A nanobody against a Kitasatospora tail assembly chaperone

The starting design is a 124-residue nanobody that rests on a helical surface of the tail assembly chaperone from Kitasatospora cheerisanensis KCTC 2395. All structures here are modelled, and every statement about binding is a prediction drawn from them rather than a measurement.

Target sequence: MTNTPVSLAGLMQEAEQTYTGLPIELRAGGTATLLNPVMLDDETREHAVELMAALDAADGTSIGDQVDAVRTALVSVADDQDAVHEEIRDWPVPALLLVLQHYMKAVQLGEASSSSS

Starting design: QVQLVESGGGLVQAGDSLTLSCAASGRIPSDGVLGWFRQHPGKEREFVASILIVFGITYYADSVKGRFTISRDDVKNMVYLQMNSLKPEDTAVYYCAARLYYRPPRRAENYDYWGQGTQVTVSS

Folding the sequences together gives this model.
């Protein structure tokens, strides 16, 4: 138990572990992260939230447009958007849908993640 | 790979309407972004409007919202800027721009391909 004052740097270090994202292994080497929307800057977050909401409402679109929409939304949340685009642009449909599913679980602000640890 | 050619600029009077067109040669993937920017005399290029191709979602600068409309013709590979209720403050060179995959659409540095620009002059 400490009465140490909170600092911006300390809080941001804690935020990176609290608002988890989804790491993506890059075939070119290294990793990139599909970030929790909370960790994005304000402009990027506004657009990413809008794109993710549009995926939920995408009734009646072609399967090709749905896949392109998923790719676009995943790139929008990346810490390195160019690297993630290069990695996922040729992923087959099952991989894109599964990575989206994993991402939504990792960033969900659900009851389980905010309760006890 | 992608060339953009604007047309439809000219001299008009305040209150008039004008439609700018941008023809794209080369493929712009559906996960790309198309936009219009403008440059006032002696100033930096500023955002006007953009469209996210696959979503059809549009964004506008506050100064043109309600007056300007961006639209796209997928078959003709064209993007349009309908400008209504033009003001002398809208006088600028207008540029069409493209990005072949998503980046935030309001920032000029996120666009890789640019047209030559078309002059719009609005006299009072």
């Amino acid at each position: 138990m400490t009465n140490t004052p909170v600092s911006l740097a300390g809080l941001m270090q804690e935020a990176e572990q609290t608002y988890t994202g989804l790491p993506i292994e890059l075939r070119a080497g290294g990793t990139a992260t599909l970030l929790n929307p909370v960790m994005l800057d304000d402009e990027t977050r506004e657009h990413a939230v809008e794109l993710m909401a549009a995926l939920d409402a995408a009734d009646g679109t072609s399967i090709g447009d749905q896949v392109d929409a998923v790719r676009t939304a995943l790139v929008s949340v990346a810490d390195d958007q160019d690297a993630v685009h290069e990695e996922i642009r040729d992923w087959p449909v099952p991989a894109l849908l599964l990575v989206l599913q994993h991402y939504m679980k990792a960033v969900q602000l659900g009851e389980a993640s905010s309760s006890s640890s | 790979q992608v060339q953009l050619v604007e047309s439809g600029g000219g001299l008009v009077q305040a209150g008039d309407s004008l439609t700018l067109s941008c023809a794209a040669s080369g493929r712009i993937p559906s996960d790309g972004v198309l936009g219009w920017f403008r440059q006032h005399p002696g100033k930096e290029r500023e955002f006007v409007a953009s469209i996210l191709i696959v979503f059809g979602i549009t964004y506008y600068a506050d100064s043109v919202k309600g007056r300007f409309t961006i639209s796209r013709d997928d078959v003709k590979n064209m993007v349009y800027l309908q400008m209504n209720s033009l003001k002398p403050e809208d006088t600028a060179v207008y540029y069409c721009a493209a990005r072949l995959y998503y980046r935030p659409p309001r920032r000029a540095e996120n666009y890789d391909y640019w047209g030559q620009g078309t002059q719009v002059t609005v006299s009072s």

Numbering is sequential along each chain, not by an antibody scheme. The binder's CDR2 lays L52, V54 and F55 over a largely nonpolar patch around target L51 and A69. CDR3 stretches from target E43 and H47 to D82 and H85, while S30 in CDR1 hydrogen bonds to target D68. Each step applies one or two replacements to the running best, initially the starting design.

Step 1 changes Y to H at position 59 in CDR2, where the tyrosine lies against target H47 and E50 and hydrogen bonds to E50. The predicted outcome is a complex of about the same stability, so the tyrosine stays. The histidine touches H47 and hydrogen bonds to both target residues, suggesting that one polar ring can stand in for the other.

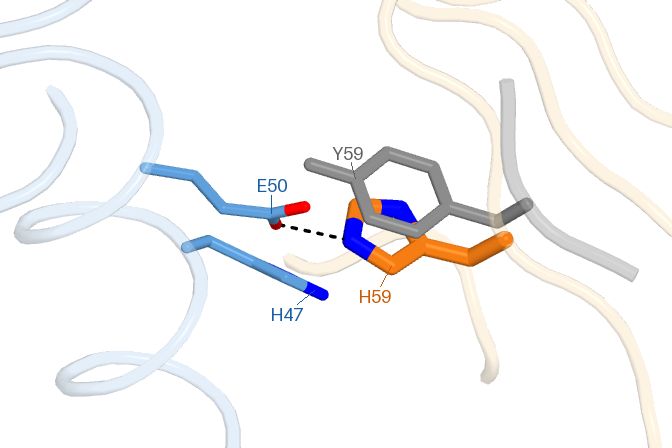
Y to H at position 59 beside target H47 and E50, with the old side chain gray, the new one orange and target residues blue. Only one of the repeated predictions is pictured each time, with dashes for its possible hydrogen bonds; a bond that most other predictions lack is treated as absent in the text.

Step 2 changes P to L at position 104 and R to D at position 106, both in CDR3. The proline only grazes target E43, T44, H47 and Q81, and the arginine rests against E43. With the running best as the baseline, the pair raises predicted affinity and is carried forward. The leucine settles against E43 and H47, while the aspartate puts a like charge near E43. Better packing may outweigh that repulsion, but neither replacement can be credited alone.

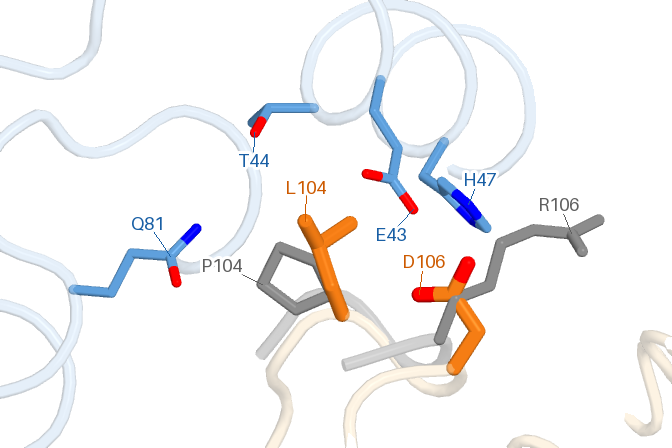
P to L at position 104 and R to D at position 106, with target E43, T44, H47 and Q81.

Step 3 changes Y to L at position 102 in CDR3, where the ring contacts target L51, T72 and S76. With this replacement, the binder is expected to bind far less avidly, and the tyrosine is retained. The variant has no reliably modelled placement. Possibly leucine, although hydrophobic, cannot cover the surface that the ring spans.

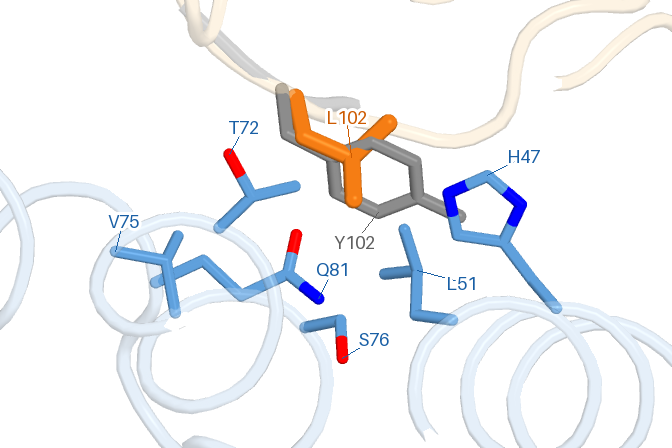
Y to L at position 102, amid target residues including L51, T72 and S76.

Step 4 changes Y to Q at position 101 in CDR3. This tyrosine hydrogen bonds to target D82 and leans on H85. With glutamine in place, predicted binding is far weaker than for the running best, which stands. How the variant would sit is uncertain. Glutamine can form hydrogen bonds, so that ability alone is probably not enough here.

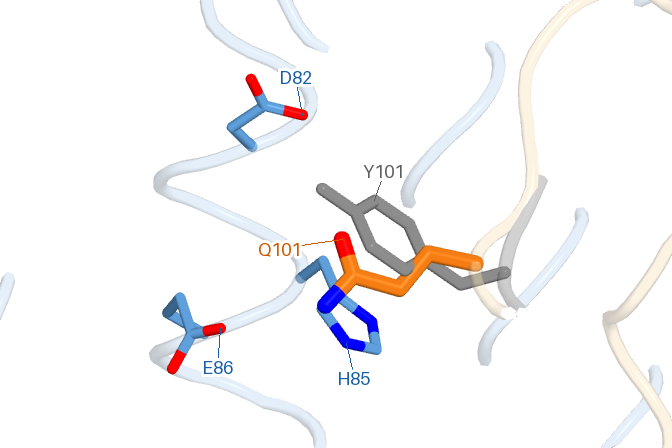
Y to Q at position 101, laid onto the earlier design's pose near target D82, H85 and E86.

Step 5 changes F to V at position 55 in CDR2, whose ring covers target L51, A54, L55, A69 and T72. Predicted binding goes down, and the replacement is dropped. Valine still reaches L51, A54 and A69 but loses L55 and T72, so it likely buries less of this patch.

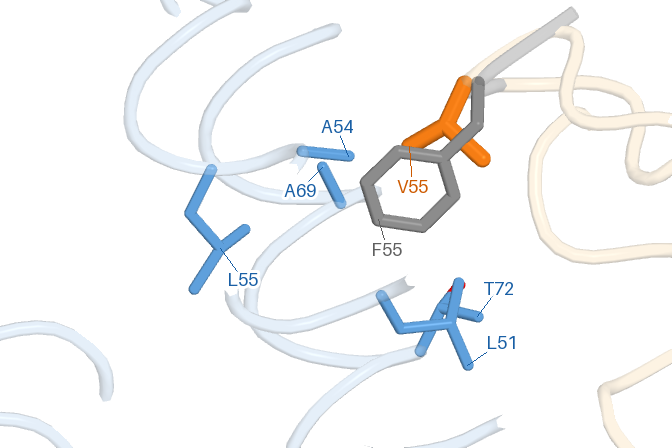
F to V at position 55, with target L51, A54, L55, A69 and T72.

Step 6 changes Y to D at position 59. In the running best, the tyrosine touches and hydrogen bonds to both target H47 and E50. The replacement leaves the computed stability of the complex essentially unchanged and is not adopted. Aspartate merely brushes H47, which suggests that the tyrosine's contacts add little net benefit, although small shifts elsewhere may compensate for their loss.

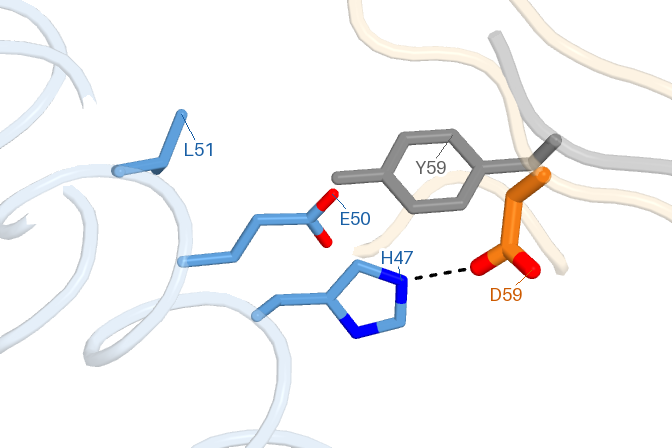
Y to D at position 59, near target H47, E50 and L51.

Step 7 changes I to K at position 57 in CDR2 and L to N at position 104. The isoleucine rests on target E50, and the leucine on E43 and H47. Relative to the running best, the pair lowers predicted affinity and is set aside. The lysine finds no lasting partner. The asparagine keeps contact with H47 and hydrogen bonds to target T44 and Q81. These bonds may not repay the lost packing and the cost of stripping water from polar groups, though the two effects cannot be separated.

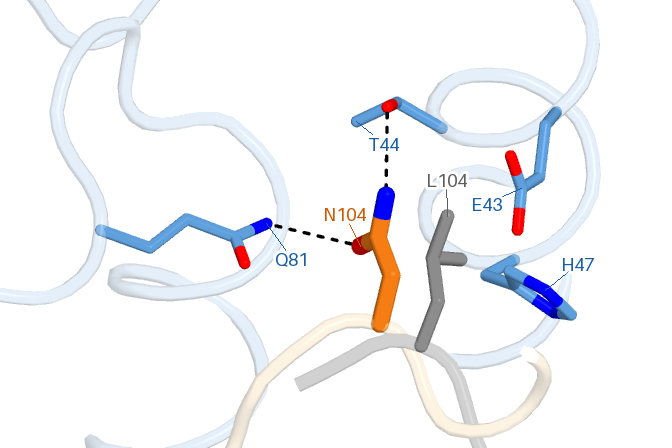
L to N at position 104, with target E43, T44, H47 and Q81.

Step 8 changes Y to K at position 101 and P to S at position 105 in CDR3. The tyrosine engages target D82 and H85, and the proline lies against H47. With both replacements, the binder is predicted to bind much less avidly, so neither is kept. No dependable pose emerges. Losing the tyrosine could suffice, given step 4, but serine may also loosen the loop.

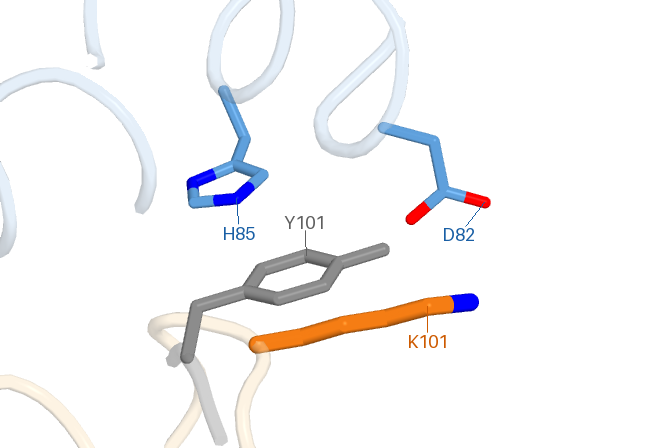
Y to K at position 101, superimposed on the earlier design's pose beside target D82 and H85.

Step 9 changes G to R at position 56, a CDR2 residue with no persistent contact with the target. With arginine in place, predicted binding is far stronger, and the variant becomes the running best. The arginine makes no persistent contact either, and the only gain is that binder Y101 again lies against target D82. The contacts do not explain so large an effect. Longer-range attraction to this acidic surface is one possibility, and a stiffer loop without glycine is another.

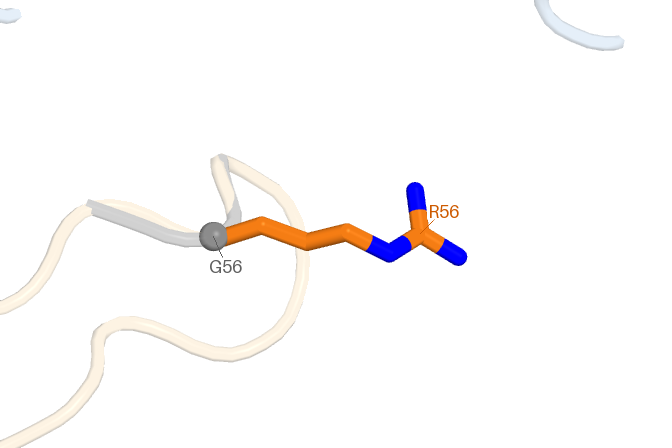
G to R at position 56, with no target residue near enough to draw.

Step 10 changes Y to H at position 101, where the tyrosine now touches target D82 and H85 and hydrogen bonds to D82. Computed binding goes down sharply, and the tyrosine remains. Histidine preserves the hydrogen bond and the H85 contact but loses the packing against D82. That packing also disappears in step 2, so it hardly explains the drop. The site seems to favor the particular size and chemistry of tyrosine.

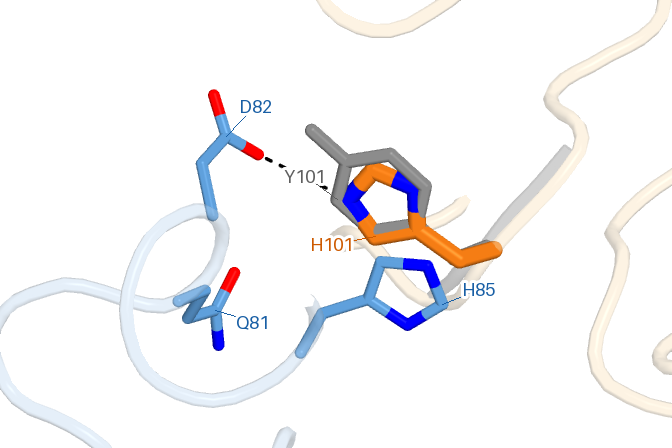
Y to H at position 101, with target Q81, D82 and H85.

Step 11 changes D to E at position 31 in CDR1, where the aspartate only skims target D68, R71, T72 and H85. The replacement is predicted to stabilize the complex and joins the running best. Glutamate forms a salt bridge with R71 and lies against D68. Its extra methylene probably supplies the reach for that bridge, which appears to outweigh the like charge of D68.

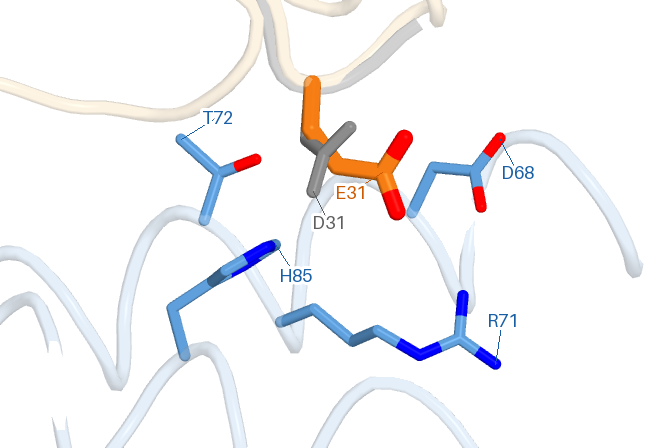
D to E at position 31, with target D68, R71, T72 and H85.

Step 12 changes Y to S at position 102, where the tyrosine sits against target L51, T72 and S76. Compared with the running best, this greatly lowers predicted affinity and is discarded. The variant cannot be placed with confidence. Together with step 3, the result suggests that neither a small hydroxyl side chain nor an aliphatic one substitutes for the aromatic ring.

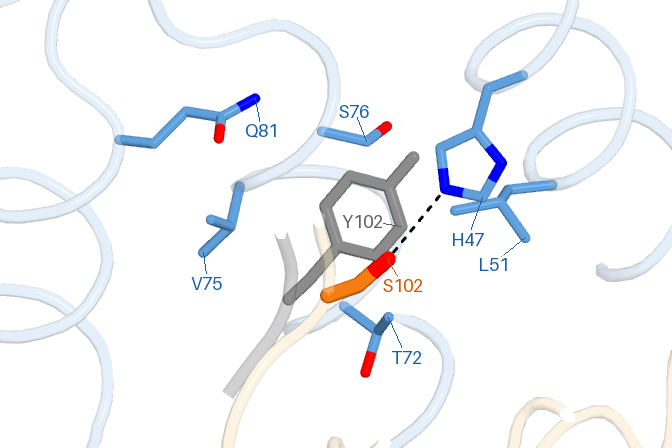
Y to S at position 102, amid target residues including L51, T72 and S76.

Step 13 changes L to R at position 52 in CDR2 and Y to L at position 101. The original leucine touches target L51, and the tyrosine engages D82 and H85. With this pair, the binder is expected to bind far less avidly, and the running best stays. There is no trustworthy pose to inspect. A charge beside the nonpolar patch and the loss of the tyrosine could each contribute.

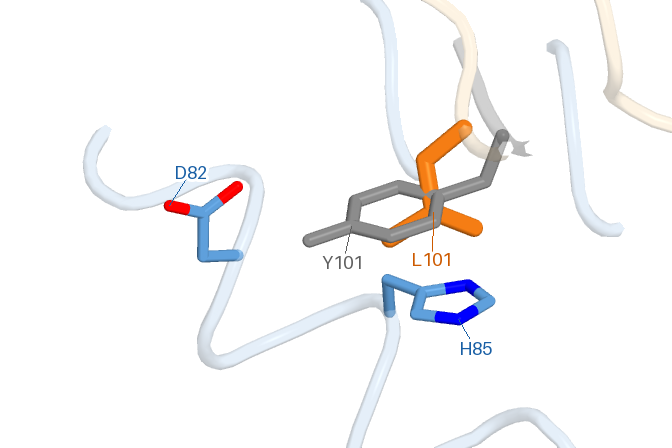
Y to L at position 101, laid onto the earlier design's pose near target D82 and H85.

Step 14 changes R to K at position 103 in CDR3, where the arginine forms a salt bridge with target D82. With lysine in place, modelled binding is about the same as for the running best, which keeps its arginine. Lysine makes the same bridge, so either positive side chain appears to serve.

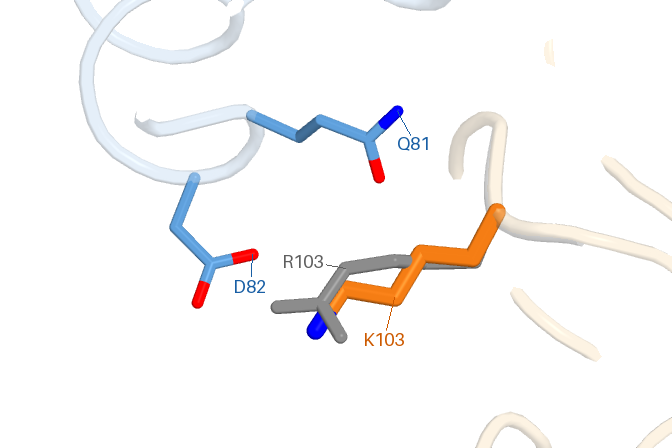
R to K at position 103, beside target Q81 and D82.

Step 15 changes L to P at position 104 and D to R at position 106, restoring the starting residues there. The leucine contacts target E43 and H47, and the aspartate sits near E43. Predicted binding goes down, so the reversal is not kept. The proline only grazes target T44 and Q81, and the arginine scarcely reaches E43 and H47. Lost packing is a plausible cause, since the arginine offers no salt bridge in return, but again both positions change together.

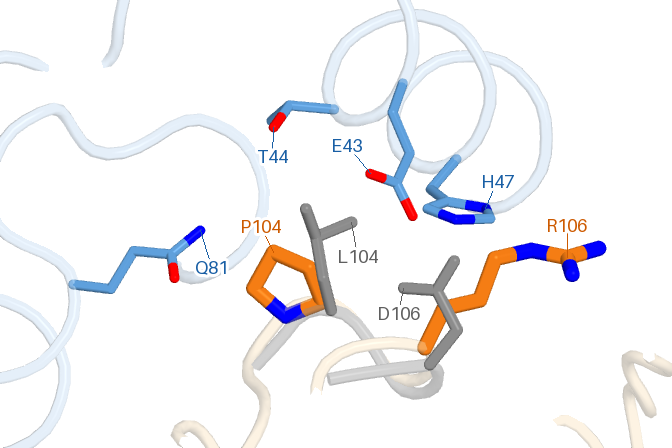
L to P at position 104 and D to R at position 106, with target E43, T44, H47 and Q81.

Step 16 changes D to N at position 106, where the aspartate's negative charge lies close to that of target E43. The computed outcome is a complex about as stable as before, and the aspartate stays. Asparagine trades the like-charge pairing for a hydrogen bond to E43. The charge here therefore seems to matter little, perhaps because water screens it.

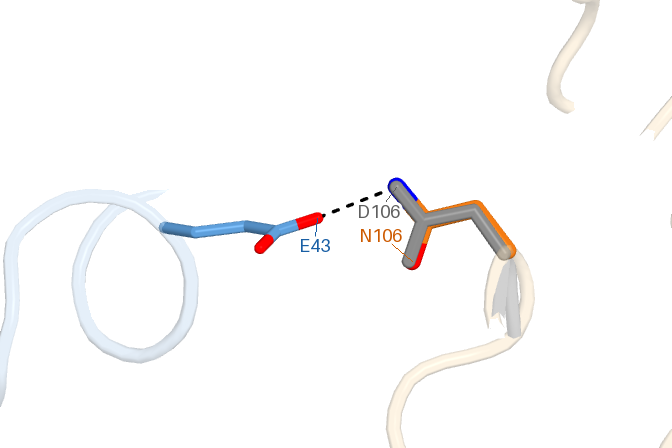
D to N at position 106, beside target E43.

Step 17 changes V to R at position 54 and I to H at position 57, both in CDR2. The valine nestles against target D65, D68 and A69, and the isoleucine against E50. Against the running best, the pair sharply lowers predicted affinity and is rejected. The variant's placement is unresolved. Arginine may be too bulky for the valine's niche despite the acidic neighbours, though the histidine could also be responsible.

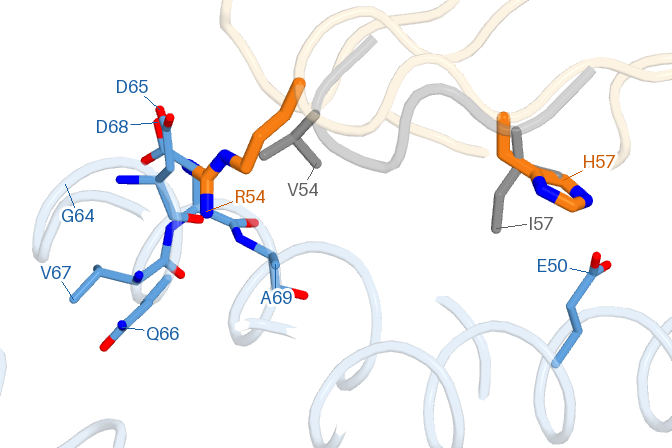
V to R at position 54 and I to H at position 57, laid onto the earlier design's pose near target residues including E50, D65, D68 and A69.

The best design overall is the one reached in step 11, which is predicted to bind far better than the start. It carries D to E at position 31, G to R at position 56, P to L at position 104 and R to D at position 106.

Final design: QVQLVESGGGLVQAGDSLTLSCAASGRIPSEGVLGWFRQHPGKEREFVASILIVFRITYYADSVKGRFTISRDDVKNMVYLQMNSLKPEDTAVYYCAARLYYRLPDRAENYDYWGQGTQVTVSS

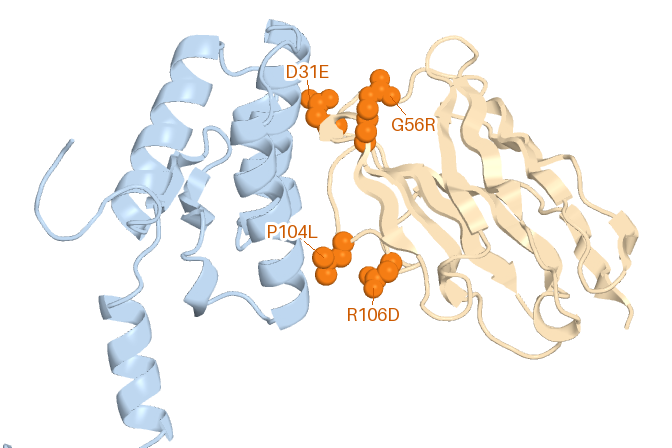
The whole final complex, with the target pale blue, the binder pale orange and side chains that differ from the start as orange spheres.

Against this target, the predictions favor a binder with three aromatic anchors: F55 over the patch around target L51, L55 and A69, Y102 against target L51, T72 and S76, and Y101 at target D82 and H85. Around these, they favor glutamate at position 31 to reach target R71, arginine at position 56 despite its lack of steady contact, and leucine at position 104 against target E43 and H47, a gain seen together with aspartate at position 106.

The predictions tolerate histidine or aspartate at binder position 59, lysine at 103 and asparagine at 106. They disfavor shrinking any aromatic anchor, even when a hydrogen bond survives. On the less certain evidence of paired replacements, they also disfavor trading the nonpolar side chains at positions 52, 54, 57 and 104 for charged or polar ones.